# Replacements in a nanobody designed against a Rhodococcus flavin binding monooxygenase

The starting design was a 115-residue nanobody (VHH), modelled against a flavin binding monooxygenase from Rhodococcus with its CDR3 loop forming most of the interface. All structures and binding outcomes were computational estimates, and none was measured.

Target sequence, possibly a single domain of the protein: MPEPESDHPAHDAGYRGPADITVHDEHATVDVQLSGRFDPLRGRHVWRGRLRDLSGSLPGVDLAPGTEVTIVVPGSDEPALARITEIDLWGSHMVDGISRPPYGERPA

Starting nanobody: QLQLVESGGGLVQAGGSMRLSCAASRNIVNYAVGWHRQAPGKQRELVAKIFGTSTYYADSVKGRFTISRDNTKNTVYLQMNSLKVEDTAVYYCAAQSREEVPMYWGQGTQVTVSS

Predicted complex (target, then binder):
């Protein structure tokens, strides 16, 4: 059962683990680190992510900044849409979320 | 909490040389460190990066720029030779560990190359 002494929501911290990525009808499973928060100025969740080893997992696929990707995490049937923004210092692709995040609980 | 401070920028004539320094507030042995630049009206681009003995250079600077690090001073350098007017930009130092998502950025230092 959940920790009875904690009032911290279990699903608003983000997601770290494997995820299914689809780009240009090609797909791969890679490790991701996703995080975000509610942005009251935009009235919606703003999230970003780090997709590790995407180039190695999708050889020959165009992964330039601006490319849209679909992300599905384990335990979710709702694909999330994001856009590649840059490649970080370790070769991971950074993304900004477009849709709702692929993690977290749905509204009651 | 990692802080980065760039120095060494300024005005230089085309064909000249300049060395930029990026001083870190603590040990950066486990960090990849990159120099980026942003010219007016252009997107920020990675110029060079270093992790351990492994280095990378953008094609536009290969053979002219050299990145190096001195771990005893927690400092990374960018030696810029044969400077061109096209190298005019604000140069930013960035660092990122393998395990952390955030990249840490310096405030930037202006490099202006005049003909």

Residues are numbered sequentially along each chain, without an antibody numbering scheme. The nanobody gathered around Leu89 and Trp90, hydrophobic residues in a target loop. Its Ala32 lay against both, Phe51 met Trp90, and Lys49 rested on Leu89 and hydrogen-bonded to its backbone. In CDR3, Gln96, Ser97 and Met103 engaged the same loop or the adjoining target Asp88. Binder residues 98 to 101 ran across a more polar surface formed by target Arg16, Gln33, Arg50 and Arg52.

Each mutant was compared with the parent sequence, meaning the best design at that point.

## Q96K

The CDR3 replacement Q96K gave a poorer predicted binder. Binder Gln96 had hydrogen-bonded to target Asp88 and the Leu89 backbone while fitting against Asp88, Leu89 and Trp90. The mutant could not be placed reliably. Although lysine might pair with an aspartate, it lacks the amide that both donates and accepts hydrogen bonds, which may have mattered more.

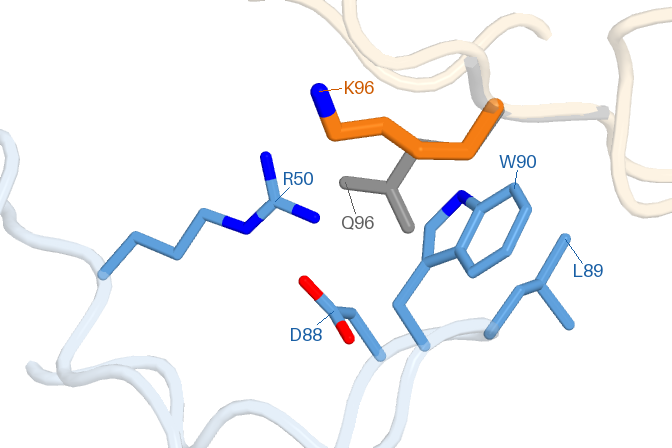
Q96K overlaid on the parent pose, with the old side chain gray, the new one orange and target Arg50, Asp88, Leu89 and Trp90 blue. In every panel, a dashed line is a polar contact in that particular model; only those that persist from model to model count as bonds in the text.

## Q96L

With leucine at the same position, the mutant ranked lower than the parent sequence, and its binding orientation was uncertain. Leucine is close to glutamine in size, but its side chain cannot hydrogen-bond to target Asp88 or the Leu89 backbone. Hydrophobic contact alone appeared insufficient here.

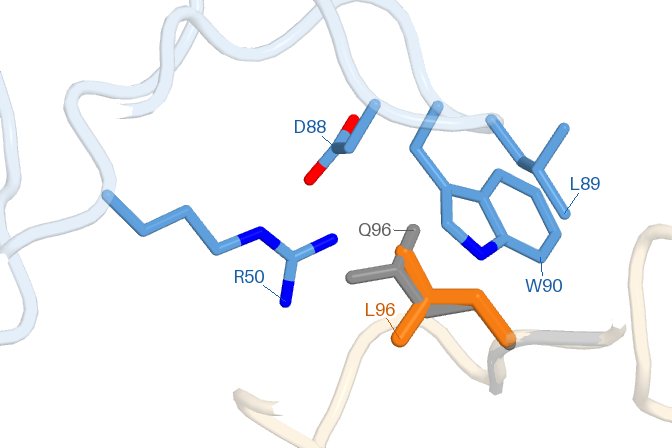
Q96L superimposed on the parent pose beside target Arg50, Asp88, Leu89 and Trp90.

## G34R

G34R, in CDR1, was predicted to be damaging. Binder Gly34 had only grazed target Leu89, and no dependable complex emerged with arginine. A long, charged side chain was probably hard to accommodate beside that hydrophobic residue.

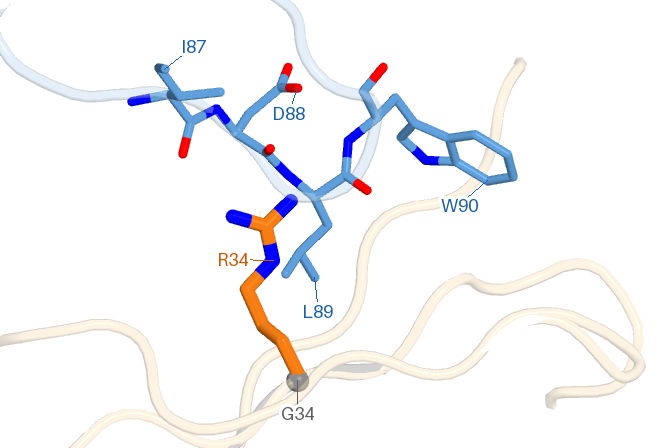
G34R laid onto the parent pose near target Ile87, Asp88, Leu89 and Trp90.

## A32F

The CDR1 mutant A32F was expected to be a weaker binder. The small binder Ala32 had sat directly against target Leu89 and Trp90, whereas the phenylalanine version had no well-defined placement. An aromatic ring suits such neighbours chemically, so size was the likelier problem.

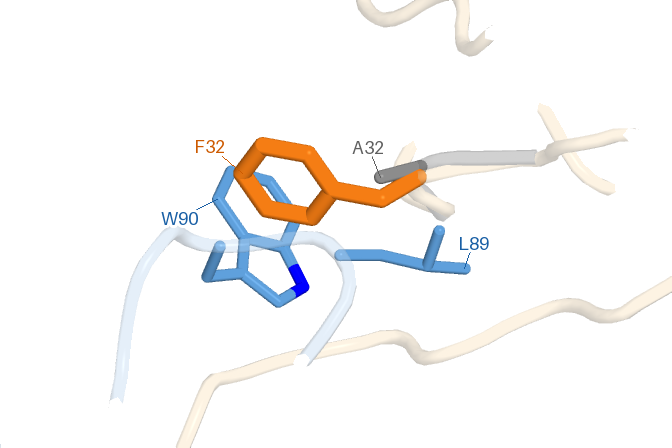
A32F overlaid on the parent pose with target Leu89 and Trp90.

## S97L, V101Q and M103Y

Together, the CDR3 replacements S97L, V101Q and M103Y ranked lower. In the parent sequence, Ser97 made a backbone hydrogen bond to target Trp90, Val101 touched target Gln33, and Met103 lay on target Asp88 and Leu89. The new model was too uncertain to show which contacts survived, and no single replacement could be blamed.

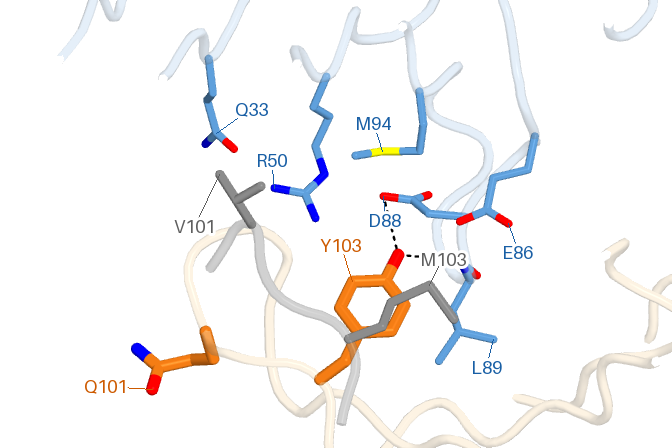
M103Y and V101Q with target Gln33, Arg50, Glu86, Asp88, Leu89 and Met94.

## A95V

A95V, at the base of CDR3, produced a poorer predicted binder. Binder Ala95 had made only marginal contact with target Leu89, and the mutant lacked a trustworthy binding mode. The branched valine may have disturbed the neighbouring binder Gln96, though the contacts did not establish a cause.

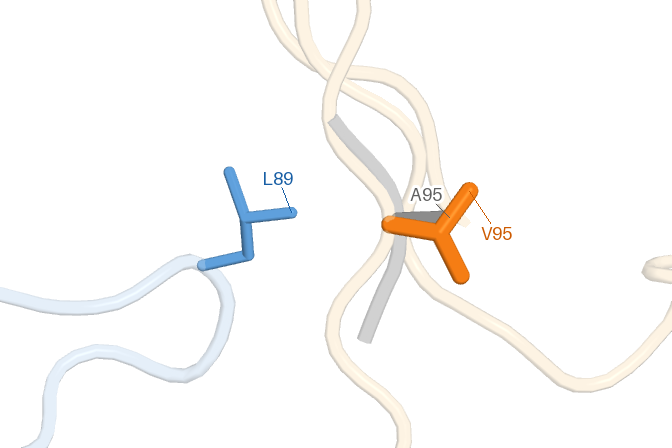
A95V placed on the parent pose next to target Leu89.

## V33Y, G34M and S97E

Combining V33Y and G34M in CDR1 with S97E in CDR3 was predicted to be damaging. Binder Val33 and Gly34 had brushed target Leu89, and the Ser97 backbone had bonded to target Trp90. The mutant's position on the target was unresolved. Added bulk in CDR1 was a plausible cause, but could not be separated from the new charge at position 97.

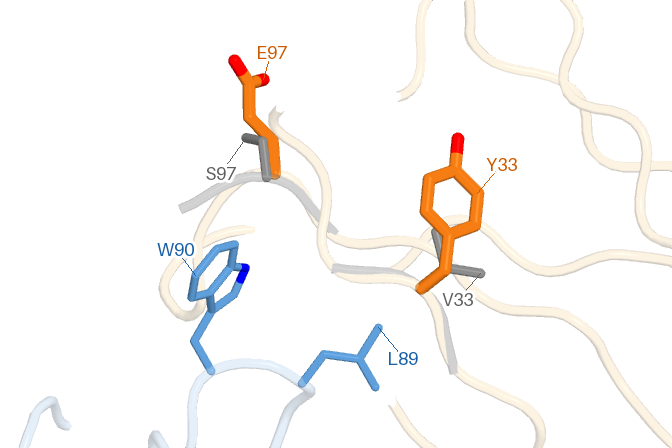
S97E and V33Y superimposed on the parent pose with target Leu89 and Trp90.

## Q96W

The Q96W mutant ranked lower and yielded no credible arrangement of the complex. Tryptophan is much larger than glutamine and probably could not reproduce its hydrogen bonds to target Asp88 and the Leu89 backbone in the same space.

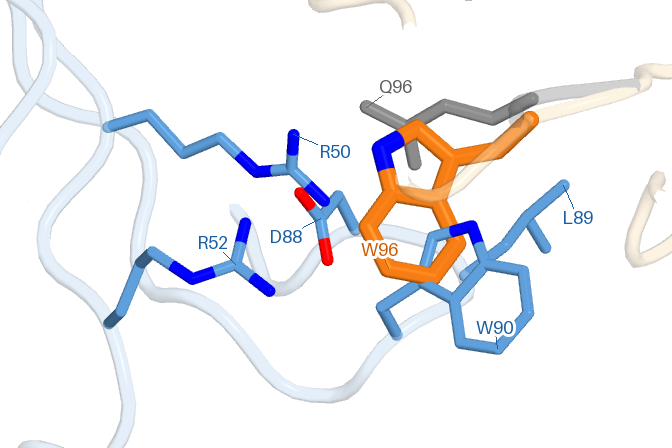
Q96W laid onto the parent pose among target Arg50, Arg52, Asp88, Leu89 and Trp90.

## Q96E

Q96E was expected to give a weaker binder, and its contacts could not be assigned with confidence. Glutamate keeps the shape of glutamine but exchanges a hydrogen-bond donor for a negative charge, here beside the acidic target Asp88. Taken with lysine, leucine and tryptophan, this suggested a need for the neutral amide itself.

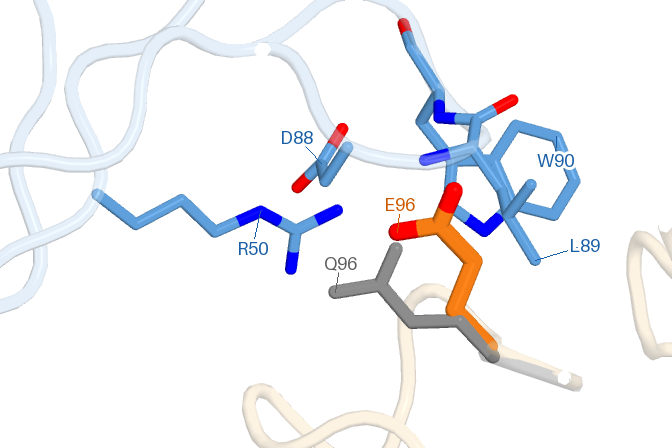
Q96E overlaid on the parent pose with target Arg50, Asp88, Leu89 and Trp90.

## A32L, S97F and R98V

The mutant carrying A32L, S97F and R98V was a poorer predicted binder, with no settled orientation. All of the original residues had contacted target Trp90. Binder Ala32 had also met target Leu89, and the Arg98 backbone had bonded to target Arg50 and Arg52. Crowding around Trp90 was possible, but the individual effects remained unknown.

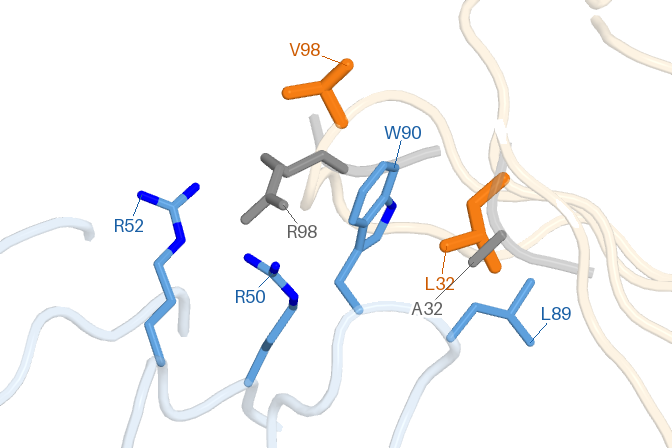
R98V and A32L with target Arg50, Arg52, Leu89 and Trp90.

## A32P

Proline in place of binder Ala32 was predicted to be damaging. No reliable model showed what became of the alanine's contacts with target Leu89 and Trp90. Proline restricts the backbone and removes its amide hydrogen, so it may have distorted this part of CDR1.

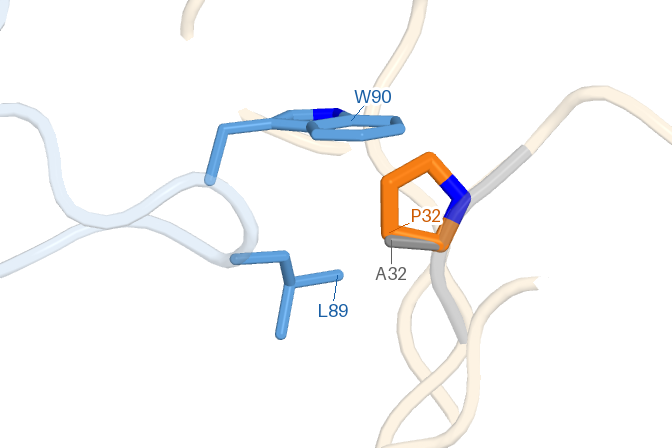
A32P placed on the parent pose beside target Leu89 and Trp90.

## P102G

The CDR3 replacement P102G gave a better predicted binder. Binder Pro102 had made no consistent target contact, and Gly102 only skimmed target Arg48 and Met94. Nearby, binder Val101 gained contact with target Arg48, while the Arg98 backbone lost its hydrogen bond to target Arg52. Since glycine contributed little directly, its flexibility may have let the loop settle more comfortably against the target's strands. This mutant replaced the starting design as the parent sequence.

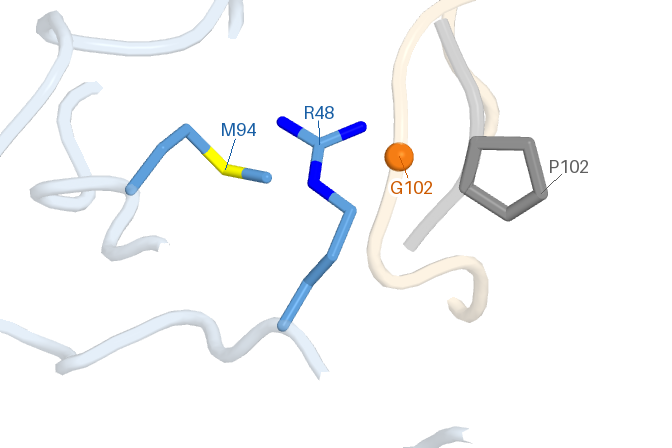
P102G with target Arg48 and Met94.

## A32V

A32V was predicted to be tolerated, ranking about level with the parent sequence. Valine lay against target Leu89 and Trp90 as alanine had, and the backbone bond from binder Arg98 to target Arg52 returned. The position seemed to have room for a small branched side chain, although phenylalanine and proline had been tried before P102G and were not strictly comparable. Ala32 was retained.

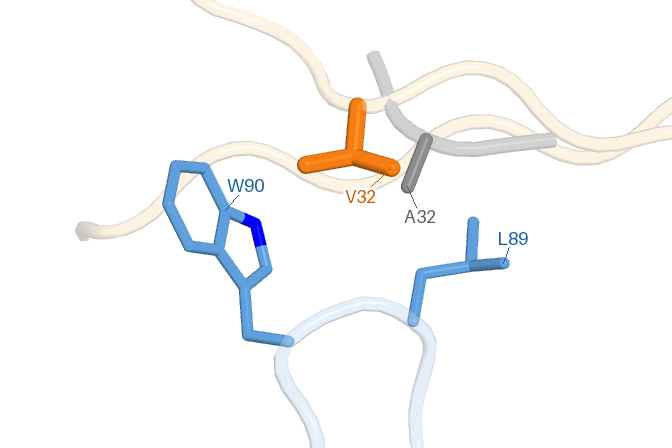
A32V beside target Leu89 and Trp90.

## V101L

Lengthening a CDR3 side chain through V101L was predicted to be advantageous. Binder Val101 had contacted target Gln33, Arg48, Gly49 and Arg50. Leucine kept all but Arg48, and binder Arg98 regained its backbone bond to target Arg52. That bond had also returned with A32V without benefit, so a better fit of leucine against the strands was the more plausible explanation. V101L joined P102G in the parent sequence.

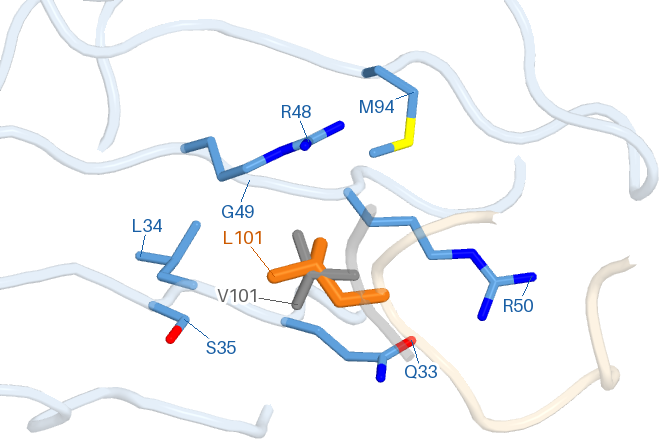
V101L with target Gln33, Leu34, Ser35, Arg48, Gly49, Arg50 and Met94.

## V33F

The CDR1 mutant V33F ranked lower and was set aside. Like valine, phenylalanine made only glancing contact with target Leu89, but binder Met103 no longer rested on target Asp88. The larger ring may therefore have acted indirectly, by shifting CDR3.

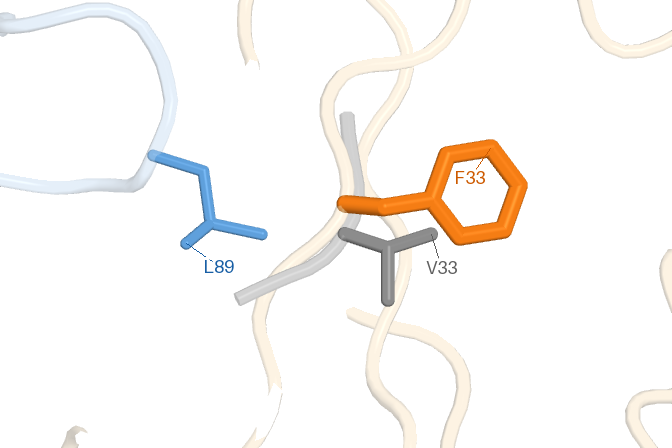
V33F near target Leu89.

## Y31M, R98E and E99D

With Y31M in CDR1 and R98E and E99D in CDR3, the nanobody was expected to be a stronger binder. Met31 gave up the faint contact of Tyr31 with target Trp90. Glu98 kept the backbone bonds to target Arg50 and Arg52 and the contact with Trp90, while removing a positive charge close to Arg52. Binder Glu99 had by now formed salt bridges with target Arg16 and Arg52. Asp99 lost these, but kept a backbone bond to target Gln33 and added one to Arg16. Binder Leu101 also exchanged contact with target Arg50 for Leu34 and Met94.

Relief of charge repulsion at position 98 was a reasonable explanation, but no mutant tested R98E alone. All three replacements were carried forward.

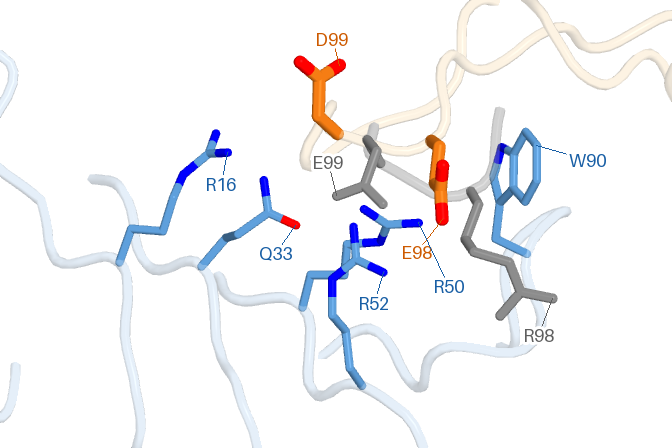
R98E and E99D with target Arg16, Gln33, Arg50, Arg52 and Trp90.

## F51Y, Q96R and S97M

F51Y in CDR2, together with Q96R and S97M in CDR3, made a far poorer predicted binder that could not be positioned convincingly. Binder Phe51, Gln96 and Ser97 had all engaged target Trp90. Loss of the glutamine's hydrogen bonds would fit the earlier results at position 96, although the other replacements may have contributed.

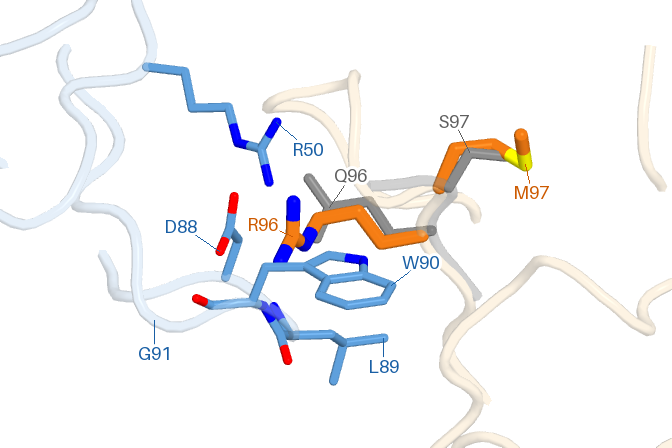
Q96R and S97M overlaid on the parent pose with target Arg50, Asp88, Leu89, Trp90 and Gly91.

## D99E

Restoring glutamate through D99E left the ranking essentially unchanged. Binder Glu99 formed a salt bridge with target Arg16 in place of the aspartate's backbone bond, and preserved the bond to target Gln33. Either acid appeared to serve, suggesting that E99D had contributed little to the earlier combined gain. The parent sequence kept Asp99.

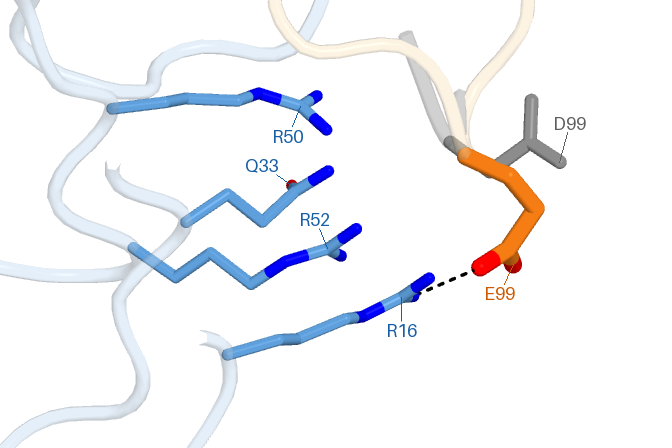
D99E with target Arg16, Gln33, Arg50 and Arg52.

## F51Q, S97M and L101H

The mutant combining F51Q, S97M and L101H ranked far lower. Binder Gln51 still lay against target Trp90, and Met97 kept the backbone bond to it. His101 retained contact with target Arg48 and Met94 and added Gly49, but lost Gln33 and Leu34. These modest differences did not explain so large a drop. More polar side chains at 51 and 101 may have made poorer packing partners, but S97M could not be excluded.

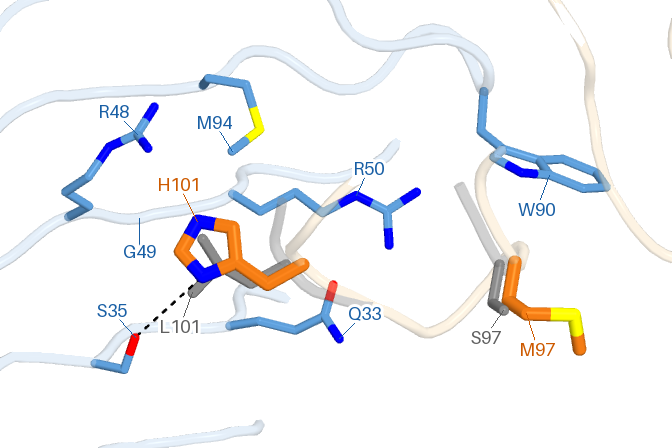
L101H and S97M with target Gln33, Ser35, Arg48, Gly49, Arg50, Trp90 and Met94.

## Y31M, R98E, E99D, V101L and P102G together

The best design carried Y31M, R98E, E99D, V101L and P102G. It ranked far higher than the starting nanobody, and its interface was predicted with moderate confidence. At target Glu86, the model also showed a salt bridge from binder framework Arg44 and contact from Met103.

Final nanobody: QLQLVESGGGLVQAGGSMRLSCAASRNIVNMAVGWHRQAPGKQRELVAKIFGTSTYYADSVKGRFTISRDNTKNTVYLQMNSLKVEDTAVYYCAAQSEDELGMYWGQGTQVTVSS

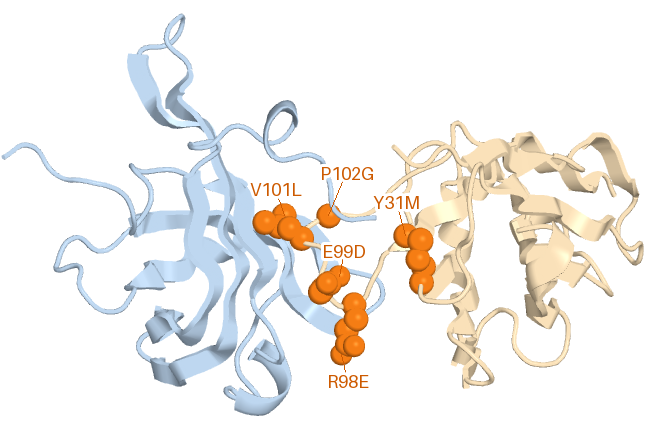
The final complex, with the target pale blue, the binder pale orange and side chains that differ from the start as orange spheres.

## What the predictions favored against this target

The predictions favored a close fit around target Asp88, Leu89 and Trp90. Binder Gln96 appeared central, as charged, aliphatic and aromatic replacements all ranked lower. Position 32 suited a small side chain, alanine or valine. Binder Lys49, Phe51, Ser97 and Met103 completed this patch, though none was varied alone.

Along the target's arginine-rich surface, the preferred CDR3 made backbone hydrogen bonds through acidic residues at 98 to 100, with either aspartate or glutamate at 99. The evidence for Glu98 came only from a combined mutant. Leucine at 101, against the target's strands, and a flexible glycine at 102 were each predicted to be advantageous as single replacements.

The changes to avoid were loss of the amide at 96, phenylalanine or proline at 32, and larger side chains at 33, 34 or 95, even though those last positions scarcely reached the target.